Mutating an antibody against a Thiobacillus HMA domain

A proline, in the loop following a helix, lay at the centre of the site studied here. The target was an HMA domain-containing protein from an unclassified Thiobacillus, possibly just one domain of it, and the binder was an antibody Fv. All structures and binding effects described here were computed, and none was measured.

Target sequence: MYQFQVDGMGCSRCVNKITQAIQAHDPTAVVQADLDAGRISVATDAPADVVCEIVAKLGYRVRQSG

Starting design: VH: EVQLVESGAEVKKPGASVKVSCKASGYTFTDHVITWVRQAPGQGLEWMGWIIPQNGQTNYAQRLQGRVTMTTDTSTSTAYMELRSLRSDDTAVYYCARLLRARRGSPENELDPWGQGTLVTVSS VL: DIQMTQSPSSLSASVGDRVTITCRASQSIYSSLNWYQQKPGKAPKLLISAASRLQSGVPSRFSGSGSGTDFTLTISSLQPDDFATYYCQQNYGGTFTFGQGTKLEIK

The predicted pose of the binder on its target:
């Protein structure tokens, strides 16, 4: 399970958009968000840098934090 | 026990549509993904697409875009695959299969179980 | 969609032989590749996931290797139960395309 810090993730709509984009790449992925911390947890077989690229293409600043 | 039970065999004419059902039991239907795969007689496996029952999101194989629709009914734990504008080369066994969601100790994106398969025959 | 090219299409071998089947992806799929075995009239059975992870209950004579675009399934000493059709299947990028299959027959 990866941890990512996501700047600009301010609402549940943002979380849904990020989740659907990750699940378009890996439909088995599980995404959990902490909006207050600006963090997502992603369980996926995809490489972490691929997840970062997906989130970045949506217009968010993103970095792996664990 | 986890099971996927598909609807019975169908005979169709070219130009018709077919809708195959896949009833799931033994697990929480919205926790996992449903995948459809077909196999023409004597031929290999062809991935058709998947559907996420939790949110209805789908992805279809490029060569089937525009002819296939996958849906679910979460109240009956049933997935459906509809193929329209049938041609003779759509004759195949149609499988549904559960694609396991990523969880601790199960990272493999494994198709398990498979339905028993539904023979659809398209002939004049 | 990512194309998977599997080689050879068919193969005759004797019990005890070392058998190698290859699969090539049209673009990098990292290690997102599974190998399945299928016997006539039955649904496919998963042998190897993530290019190299042997599934529980699968004999250790089966192994998988590769990453990126080129992948290999190896049977180190062929047994009678291994005569079947083998498929690679990629699971990268939201698609799940299969190779065309390799039919393994007794010589």
């Amino acid at each position: 399970m990866y941890q990512f810090q996501v700047d600009g993730m301010g609402c549940s709509r943002c979380v849904n958009k990020i989740t659907q984009a990750i699940q378009a790449h890996d439909p088995t992925a599980v995404v959990q968000a902490d909006l207050d911390a600006g963090r997502i947890s992603v369980a996926t077989d995809a490489p972490a840098d691929v997840v970062c690229e997906i989130v970045a293409k949506l217009g968010y600043r993103v970095r792996q934090s664990g | 026990e986890v099971q996927l039970v598909e609807s019975g065999a169908e005979v169709k004419k070219p130009g018709a549509s077919v809708k195959v059902s896949c009833k799931a039991s033994g697990y929480t239907f919205t926790d996992h993904v449903i995948t459809w795969v077909r196999q023409a007689p004597g031929q290999g496996l062809e991935w058709m697409g998947w559907i996420i029952p939790q949110n209805g999101q789908t992805n279809y194989a490029q060569r089937l875009q525009g002819r296939v629709t996958m849906t679910t009914d979460t109240s009956t734990s049933t997935a459906y695959m509809e193929l329209r504008s049938l041609r003779s080369d759509d004759t195949a066994v149609y499988y549904c299969a559960r694609l396991l969601r990523a969880r601790r100790g199960s990272p493999e994106n494994e198709l398990d179980p498979w339905g028993q398969g539904t023979l659809v025959t398209v002939s004049s | 969609d990512i194309q998977m090219t599997q080689s050879p299409s068919s193969l005759s071998a004797s019990v005890g032989d070392r058998v190698t089947i290859t699969c090539r992806a049209s673009q990098s799929i990292y290690s997102s590749l599974n190998w399945y075995q299928q016997k006539p009239g039955k649904a496919p059975k998963l042998l190897i996931s993530a290019a190299s992870r042997l599934q529980s209950g699968v004999p250790s004579r089966f192994s998988g290797s590769g990453s990126g675009t080129d992948f290999t399934l190896t049977i180190s000493s062929l047994q009678p139960d291994d005569f079947a059709t083998y498929y690679c299947q990629q699971n990268y990028g939201g698609t799940f395309t299969f190779g065309q299959g390799t039919k393994l027959e007794i010589k």

Numbering runs sequentially along each chain. Antibody residues are marked heavy or light, and unmarked residues belong to the target. Each candidate was made from the best design so far and compared with it.

Candidate 1. Heavy N55T/A102W replaced a CDR-H2 asparagine that hydrogen-bonded to Gln23 and a CDR-H3 alanine whose backbone bonded to that of Thr28. The pair was predicted to be very harmful and was dropped. No reliable pose emerged. Threonine may have been too short or tryptophan too bulky, but their effects could not be separated.

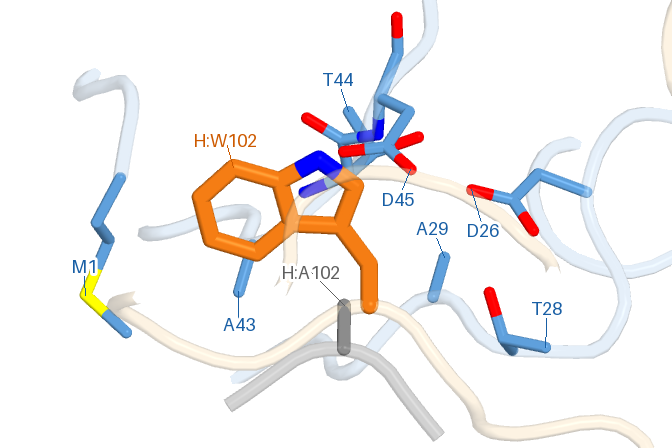
Heavy A102W overlaid on the earlier pose near Thr28, Thr44 and Asp45, with the old side chain gray, the new one orange and target residues blue. Throughout, dashed lines are the polar contacts of just the one model drawn; the text goes by what most predictions agree on, which may be fewer bonds.

Candidate 2. Heavy Q57L, in CDR-H2, removed a hydrogen bond to the backbone of Gln20. It was expected to enhance affinity and was kept. The leucine lay against Gln20 and Gln23 on the helix. Glutamine has a nonpolar stem, and covering these stems probably repaid the loss of an exposed hydrogen bond.

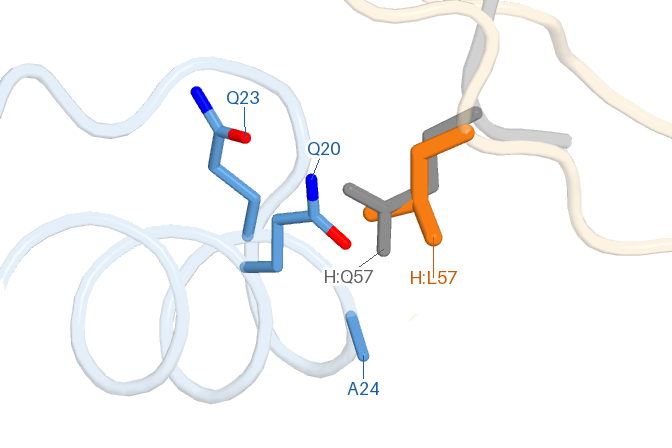
Heavy Q57L beside Gln20, Gln23 and Ala24.

Candidate 3. Heavy L100D/E108V changed CDR-H3 residues that only grazed Thr28 and Asp45, respectively. Predicted to be harmless but no improvement, the pair was not retained. Both contacts stayed marginal, although heavy Val33 now reached Thr28. These positions seemed too peripheral for the exchange of charge to matter much.

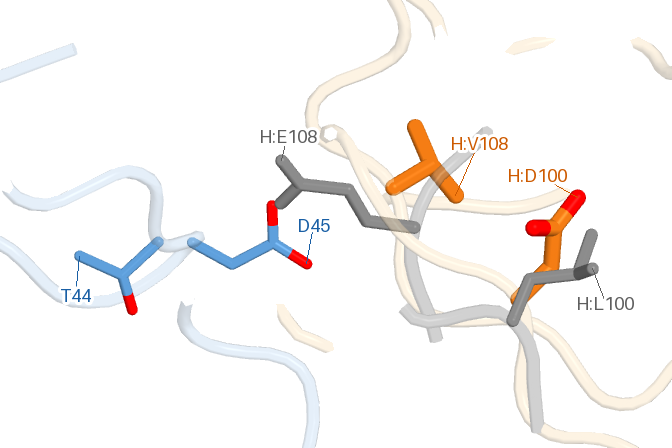
Heavy L100D/E108V near Thr44 and Asp45.

Candidate 4. Light G94A added a methyl group to a CDR-L3 glycine whose backbone bonded to that of His25. This was expected to reduce affinity sharply and was rejected. The bond survived, and the alanine rested on His25, but light Tyr92 lost its contact there. Despite small gains elsewhere, the loop may have needed the compactness or backbone freedom of glycine.

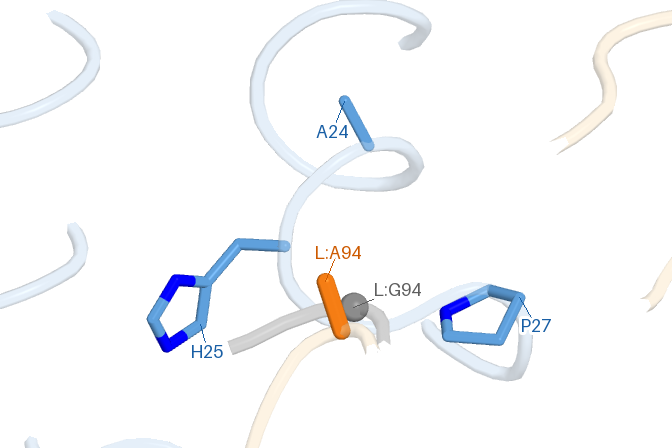
Light G94A beside Ala24, His25 and Pro27.

Candidate 5. Heavy V33G/L57Q removed a CDR-H1 side chain lying against Pro27 and reverted the leucine covering Gln20 and Gln23. The combination was predicted to be severely harmful and was discarded. The complex could not be modelled with confidence, perhaps because nonpolar packing was withdrawn from both loop and helix.

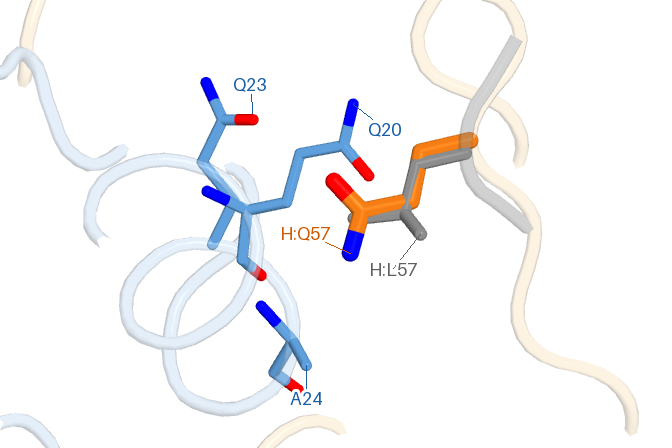
Heavy L57Q overlaid on the earlier pose beside Gln20, Gln23 and Ala24.

Candidate 6. Heavy N55H and light F96R altered the hydrogen-bond partner of Gln23 and a CDR-L3 ring that touched Pro27. Together they were expected to reduce affinity greatly, and neither was kept. No dependable pose was found. A charged arginine beside proline or a rigid histidine beside Gln23 could each have been responsible.

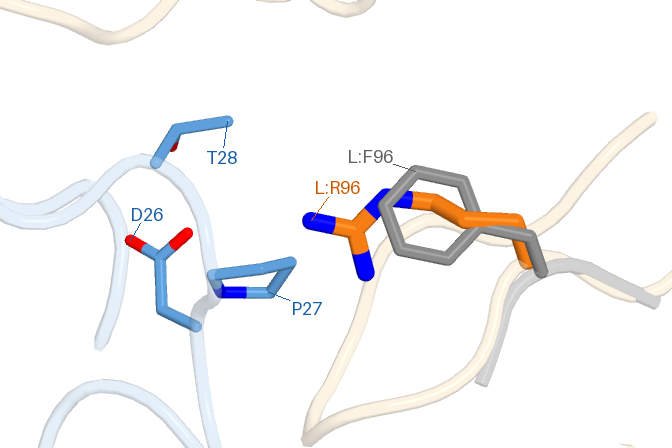
Light F96R overlaid on the earlier pose near Asp26, Pro27 and Thr28.

Candidate 7. Heavy W50N replaced the CDR-H2 tryptophan that covered Ala24 and Pro27. It was predicted to be highly harmful and was abandoned. This single mutation left the pose uncertain. Aromatic faces stack well against proline, and a small polar amide presumably could not supply the same surface.

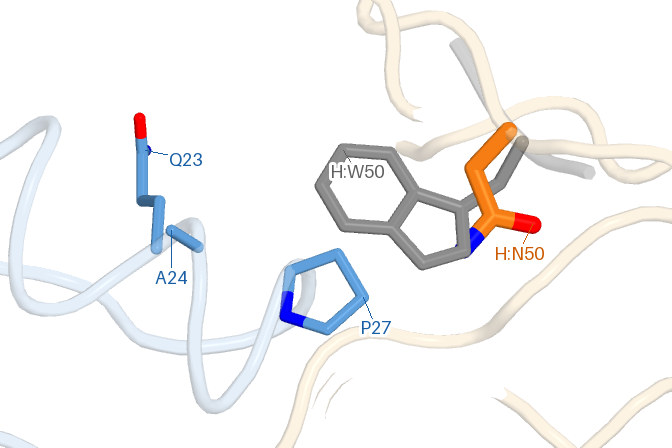
Heavy W50N overlaid on the earlier pose beside Gln23, Ala24 and Pro27.

Candidate 8. Heavy N55Q lengthened the amide side chain bonded to Gln23. The mutation was expected to reduce affinity markedly, so asparagine stayed. The hydrogen bond persisted, but heavy Leu57 lost Gln20 and heavy Arg101 lost Val30. Accommodating the longer side chain may have shifted the antibody at the expense of packing elsewhere.

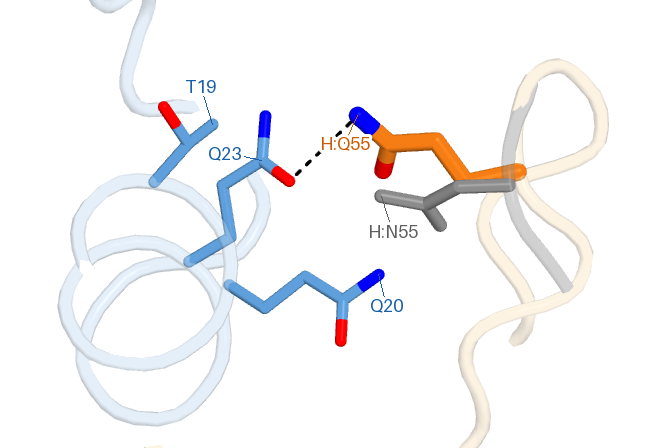
Heavy N55Q near Thr19, Gln20 and Gln23.

Candidate 9. Heavy I52P changed a CDR-H2 isoleucine nestled against Gln23 and Pro27. Predicted to be very harmful, it went no further. The model gave no trustworthy pose. Proline has less reach and restricts the backbone, so it may have both weakened packing and distorted the loop.

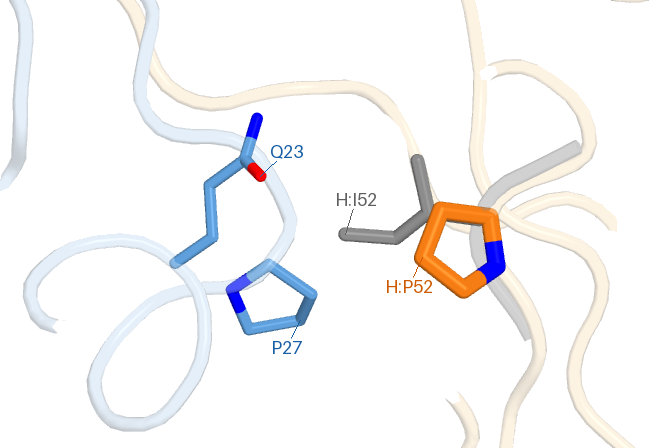
Heavy I52P overlaid on the earlier pose beside Gln23 and Pro27.

Candidate 10. Heavy L100V/D112A changed a CDR-H3 leucine that brushed Thr28 and an aspartate with no lasting target contact. The pair was predicted to be helpful and was carried forward. Neither new residue touched the target consistently. Heavy Val33 gained Thr28, while heavy Asn109 lost its hydrogen bond to that residue. These contacts did not explain the improvement.

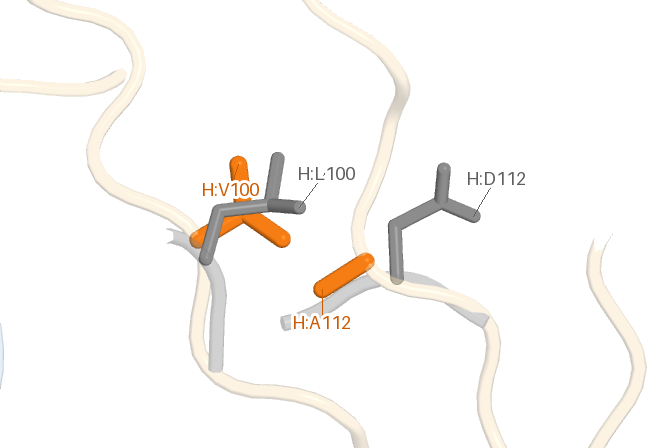
Heavy L100V/D112A, with no target residue close enough to be drawn.

Candidate 11. Heavy V33G, now made alone, removed the side chain resting on Pro27 and Thr28. It was expected to reduce affinity and was not adopted. Glycine made no stable contact, probably leaving a gap beside the proline. This suggested that the same mutation had contributed to the loss in candidate 5.

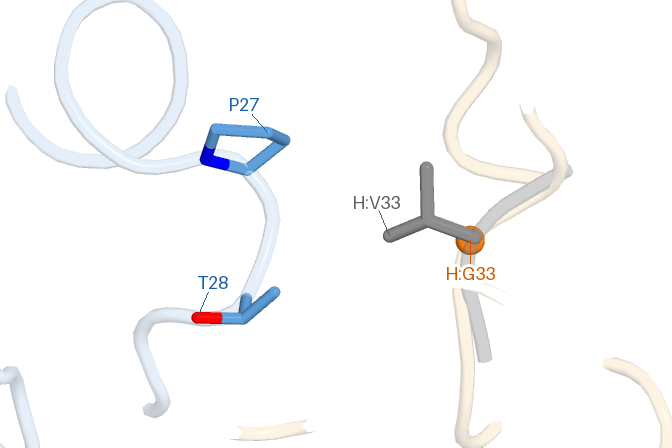
Heavy V33G beside Pro27 and Thr28.

Candidate 12. Light S32M/F96N replaced a CDR-L1 serine that had no regular target contact and the phenylalanine touching Pro27. The pair was expected to enhance affinity and became the best design so far. The methionine reached Asp26, Asp45 and Ala46, while the asparagine made no steady contact. Heavy Ala102 re-formed its backbone bond to Thr28 and settled against Thr28 and Thr44, as heavy Val33 and Arg101 left Thr28. The long, flexible methionine plausibly filled unused space, although neither mutation was tested alone.

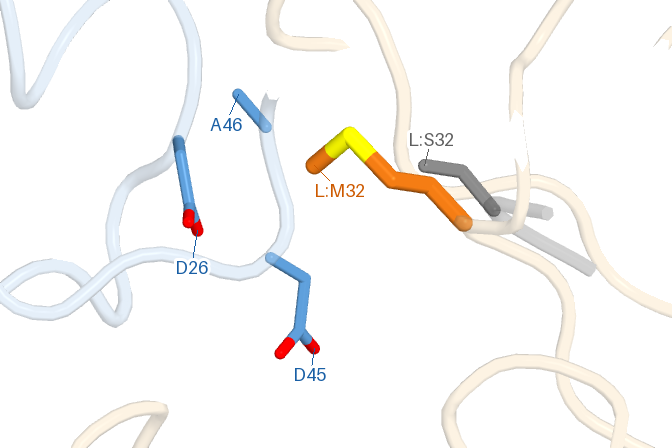
Light S32M beside Asp26, Asp45 and Ala46.

Candidate 13. Heavy A102P and light N96F changed the alanine engaged with Thr28 and Thr44 and restored phenylalanine where asparagine made no steady contact. They were predicted to be harmless, without benefit, and were left out. Proline, which lacks an amide hydrogen, lost the backbone bond but lay against Thr28, Ala43 and Thr44. The phenylalanine met Pro27 again. Light Arg53 replaced heavy Arg104 in a salt bridge with Asp45, and heavy Arg103 left Val30 and Ala43. Gains and losses apparently balanced.

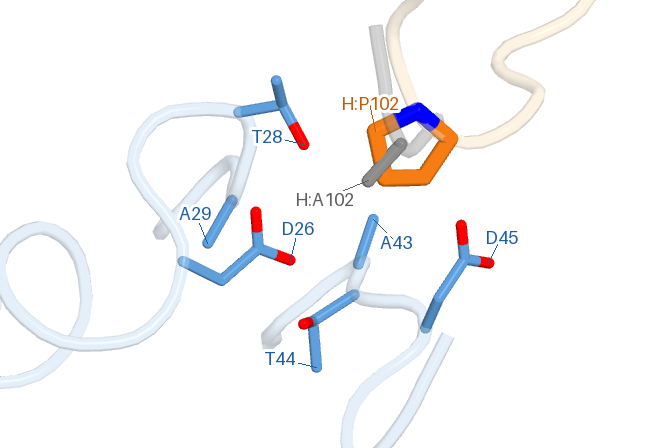
Heavy A102P near Thr28, Ala43, Thr44 and Asp45.

Candidate 14. Light A50R/G94T changed a CDR-L2 alanine at the fringe of Asp45 and the glycine bonded to His25. The pair was expected to reduce affinity steeply and was rejected. The arginine touched Asp45 without forming a salt bridge, the threonine lost the backbone bond, and CDR-H3 contacts rearranged. The result again suggested that light position 94 tolerated side chains poorly, though the arginine may have contributed.

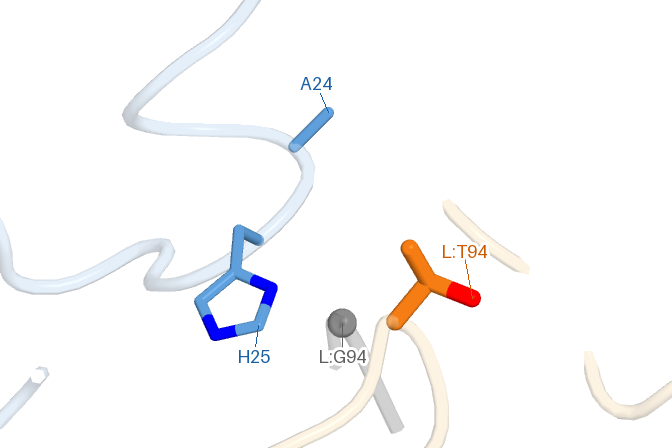
Light G94T beside Ala24 and His25.

Candidate 15. Heavy E110N neutralized a CDR-H3 glutamate with no persistent target contact. It was predicted to be harmful, and glutamate was retained. The asparagine made no steady contact either. Heavy Ala102 lost its packing against Thr28 and Thr44, and heavy Arg103 left Val30, while heavy Arg101 and Asn109 moved onto Thr28. The glutamate may have helped to shape this arginine-rich loop.

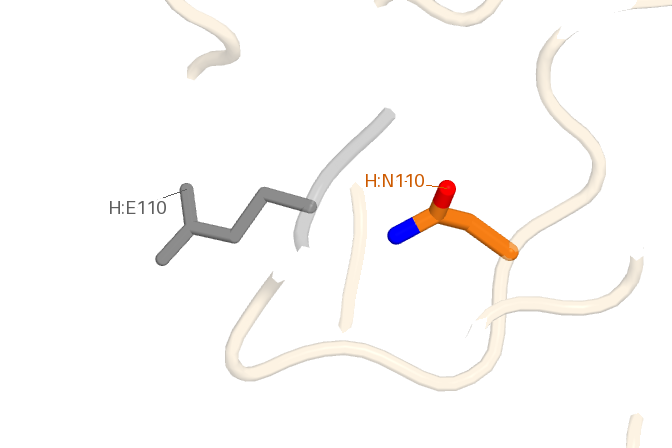
Heavy E110N, with the old binder overlaid on the new pose and no target residue close enough to be drawn.

Candidate 16. Heavy A102P/L111K changed the alanine at Thr28 and Thr44 together with a CDR-H3 leucine that made no steady target contact. Predicted to be harmless but no better, the pair was set aside. Proline again traded the backbone bond for contact with Ala43, and the lysine stayed clear of the target. Light Arg53 paired with Asp45, while heavy Arg101 and Arg103 lost packing, in what seemed another even exchange.

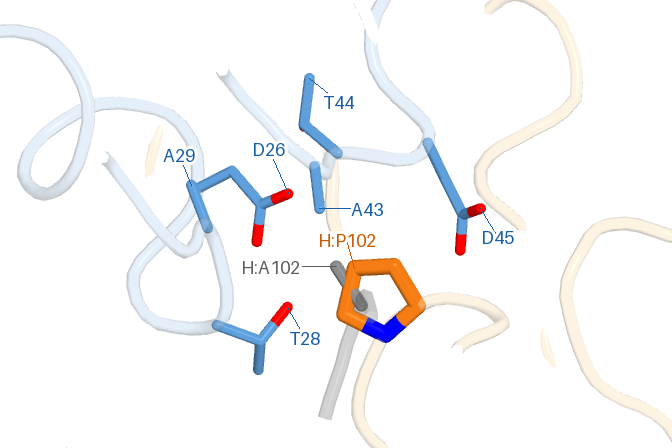
Heavy A102P beside Thr28, Ala43 and Thr44.

The best design overall was candidate 12, carrying heavy Q57L/L100V/D112A and light S32M/F96N. Its interface was modelled with confidence, and its predicted binding was far better than that of the starting design.

Final design: VH: EVQLVESGAEVKKPGASVKVSCKASGYTFTDHVITWVRQAPGQGLEWMGWIIPQNGLTNYAQRLQGRVTMTTDTSTSTAYMELRSLRSDDTAVYYCARLVRARRGSPENELAPWGQGTLVTVSS VL: DIQMTQSPSSLSASVGDRVTITCRASQSIYSMLNWYQQKPGKAPKLLISAASRLQSGVPSRFSGSGSGTDFTLTISSLQPDDFATYYCQQNYGGTNTFGQGTKLEIK

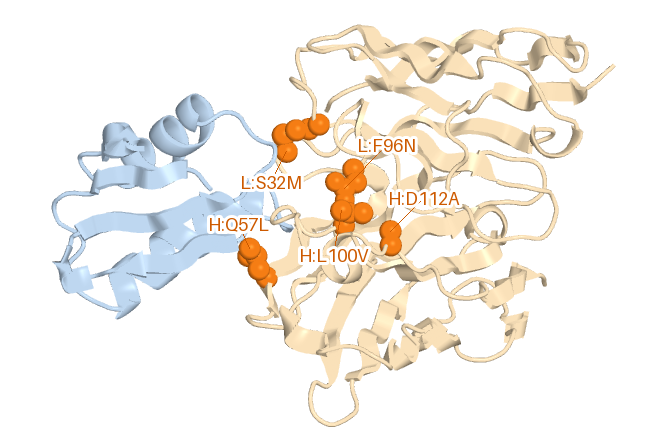
The final complex, with the target pale blue, the binder pale orange and side chains that differ from the start as orange spheres.

For this target, the predictions favored a nonpolar cradle around Pro27, built from a large aromatic at heavy 50 and branched aliphatic residues at heavy 33 and 52. Along the helix, they favored leucine at heavy 57 against Gln20 and Gln23, and the short amide of asparagine at heavy 55. At His25, they favored glycine at light 94, bonding through its backbone beside light Tyr92.

The models also supported methionine at light 32, reaching Asp26, Asp45 and Ala46, and in its company light 96 did not need an aromatic ring. Heavy 102 accepted compact alanine or proline against Thr28 and Thr44, and an arginine could pair with Asp45. The predictions argued against shrinking the cradle, placing proline at heavy 52, lengthening heavy 55, adding a side chain at light 94, or replacing heavy Glu110 simply because it made no direct contact.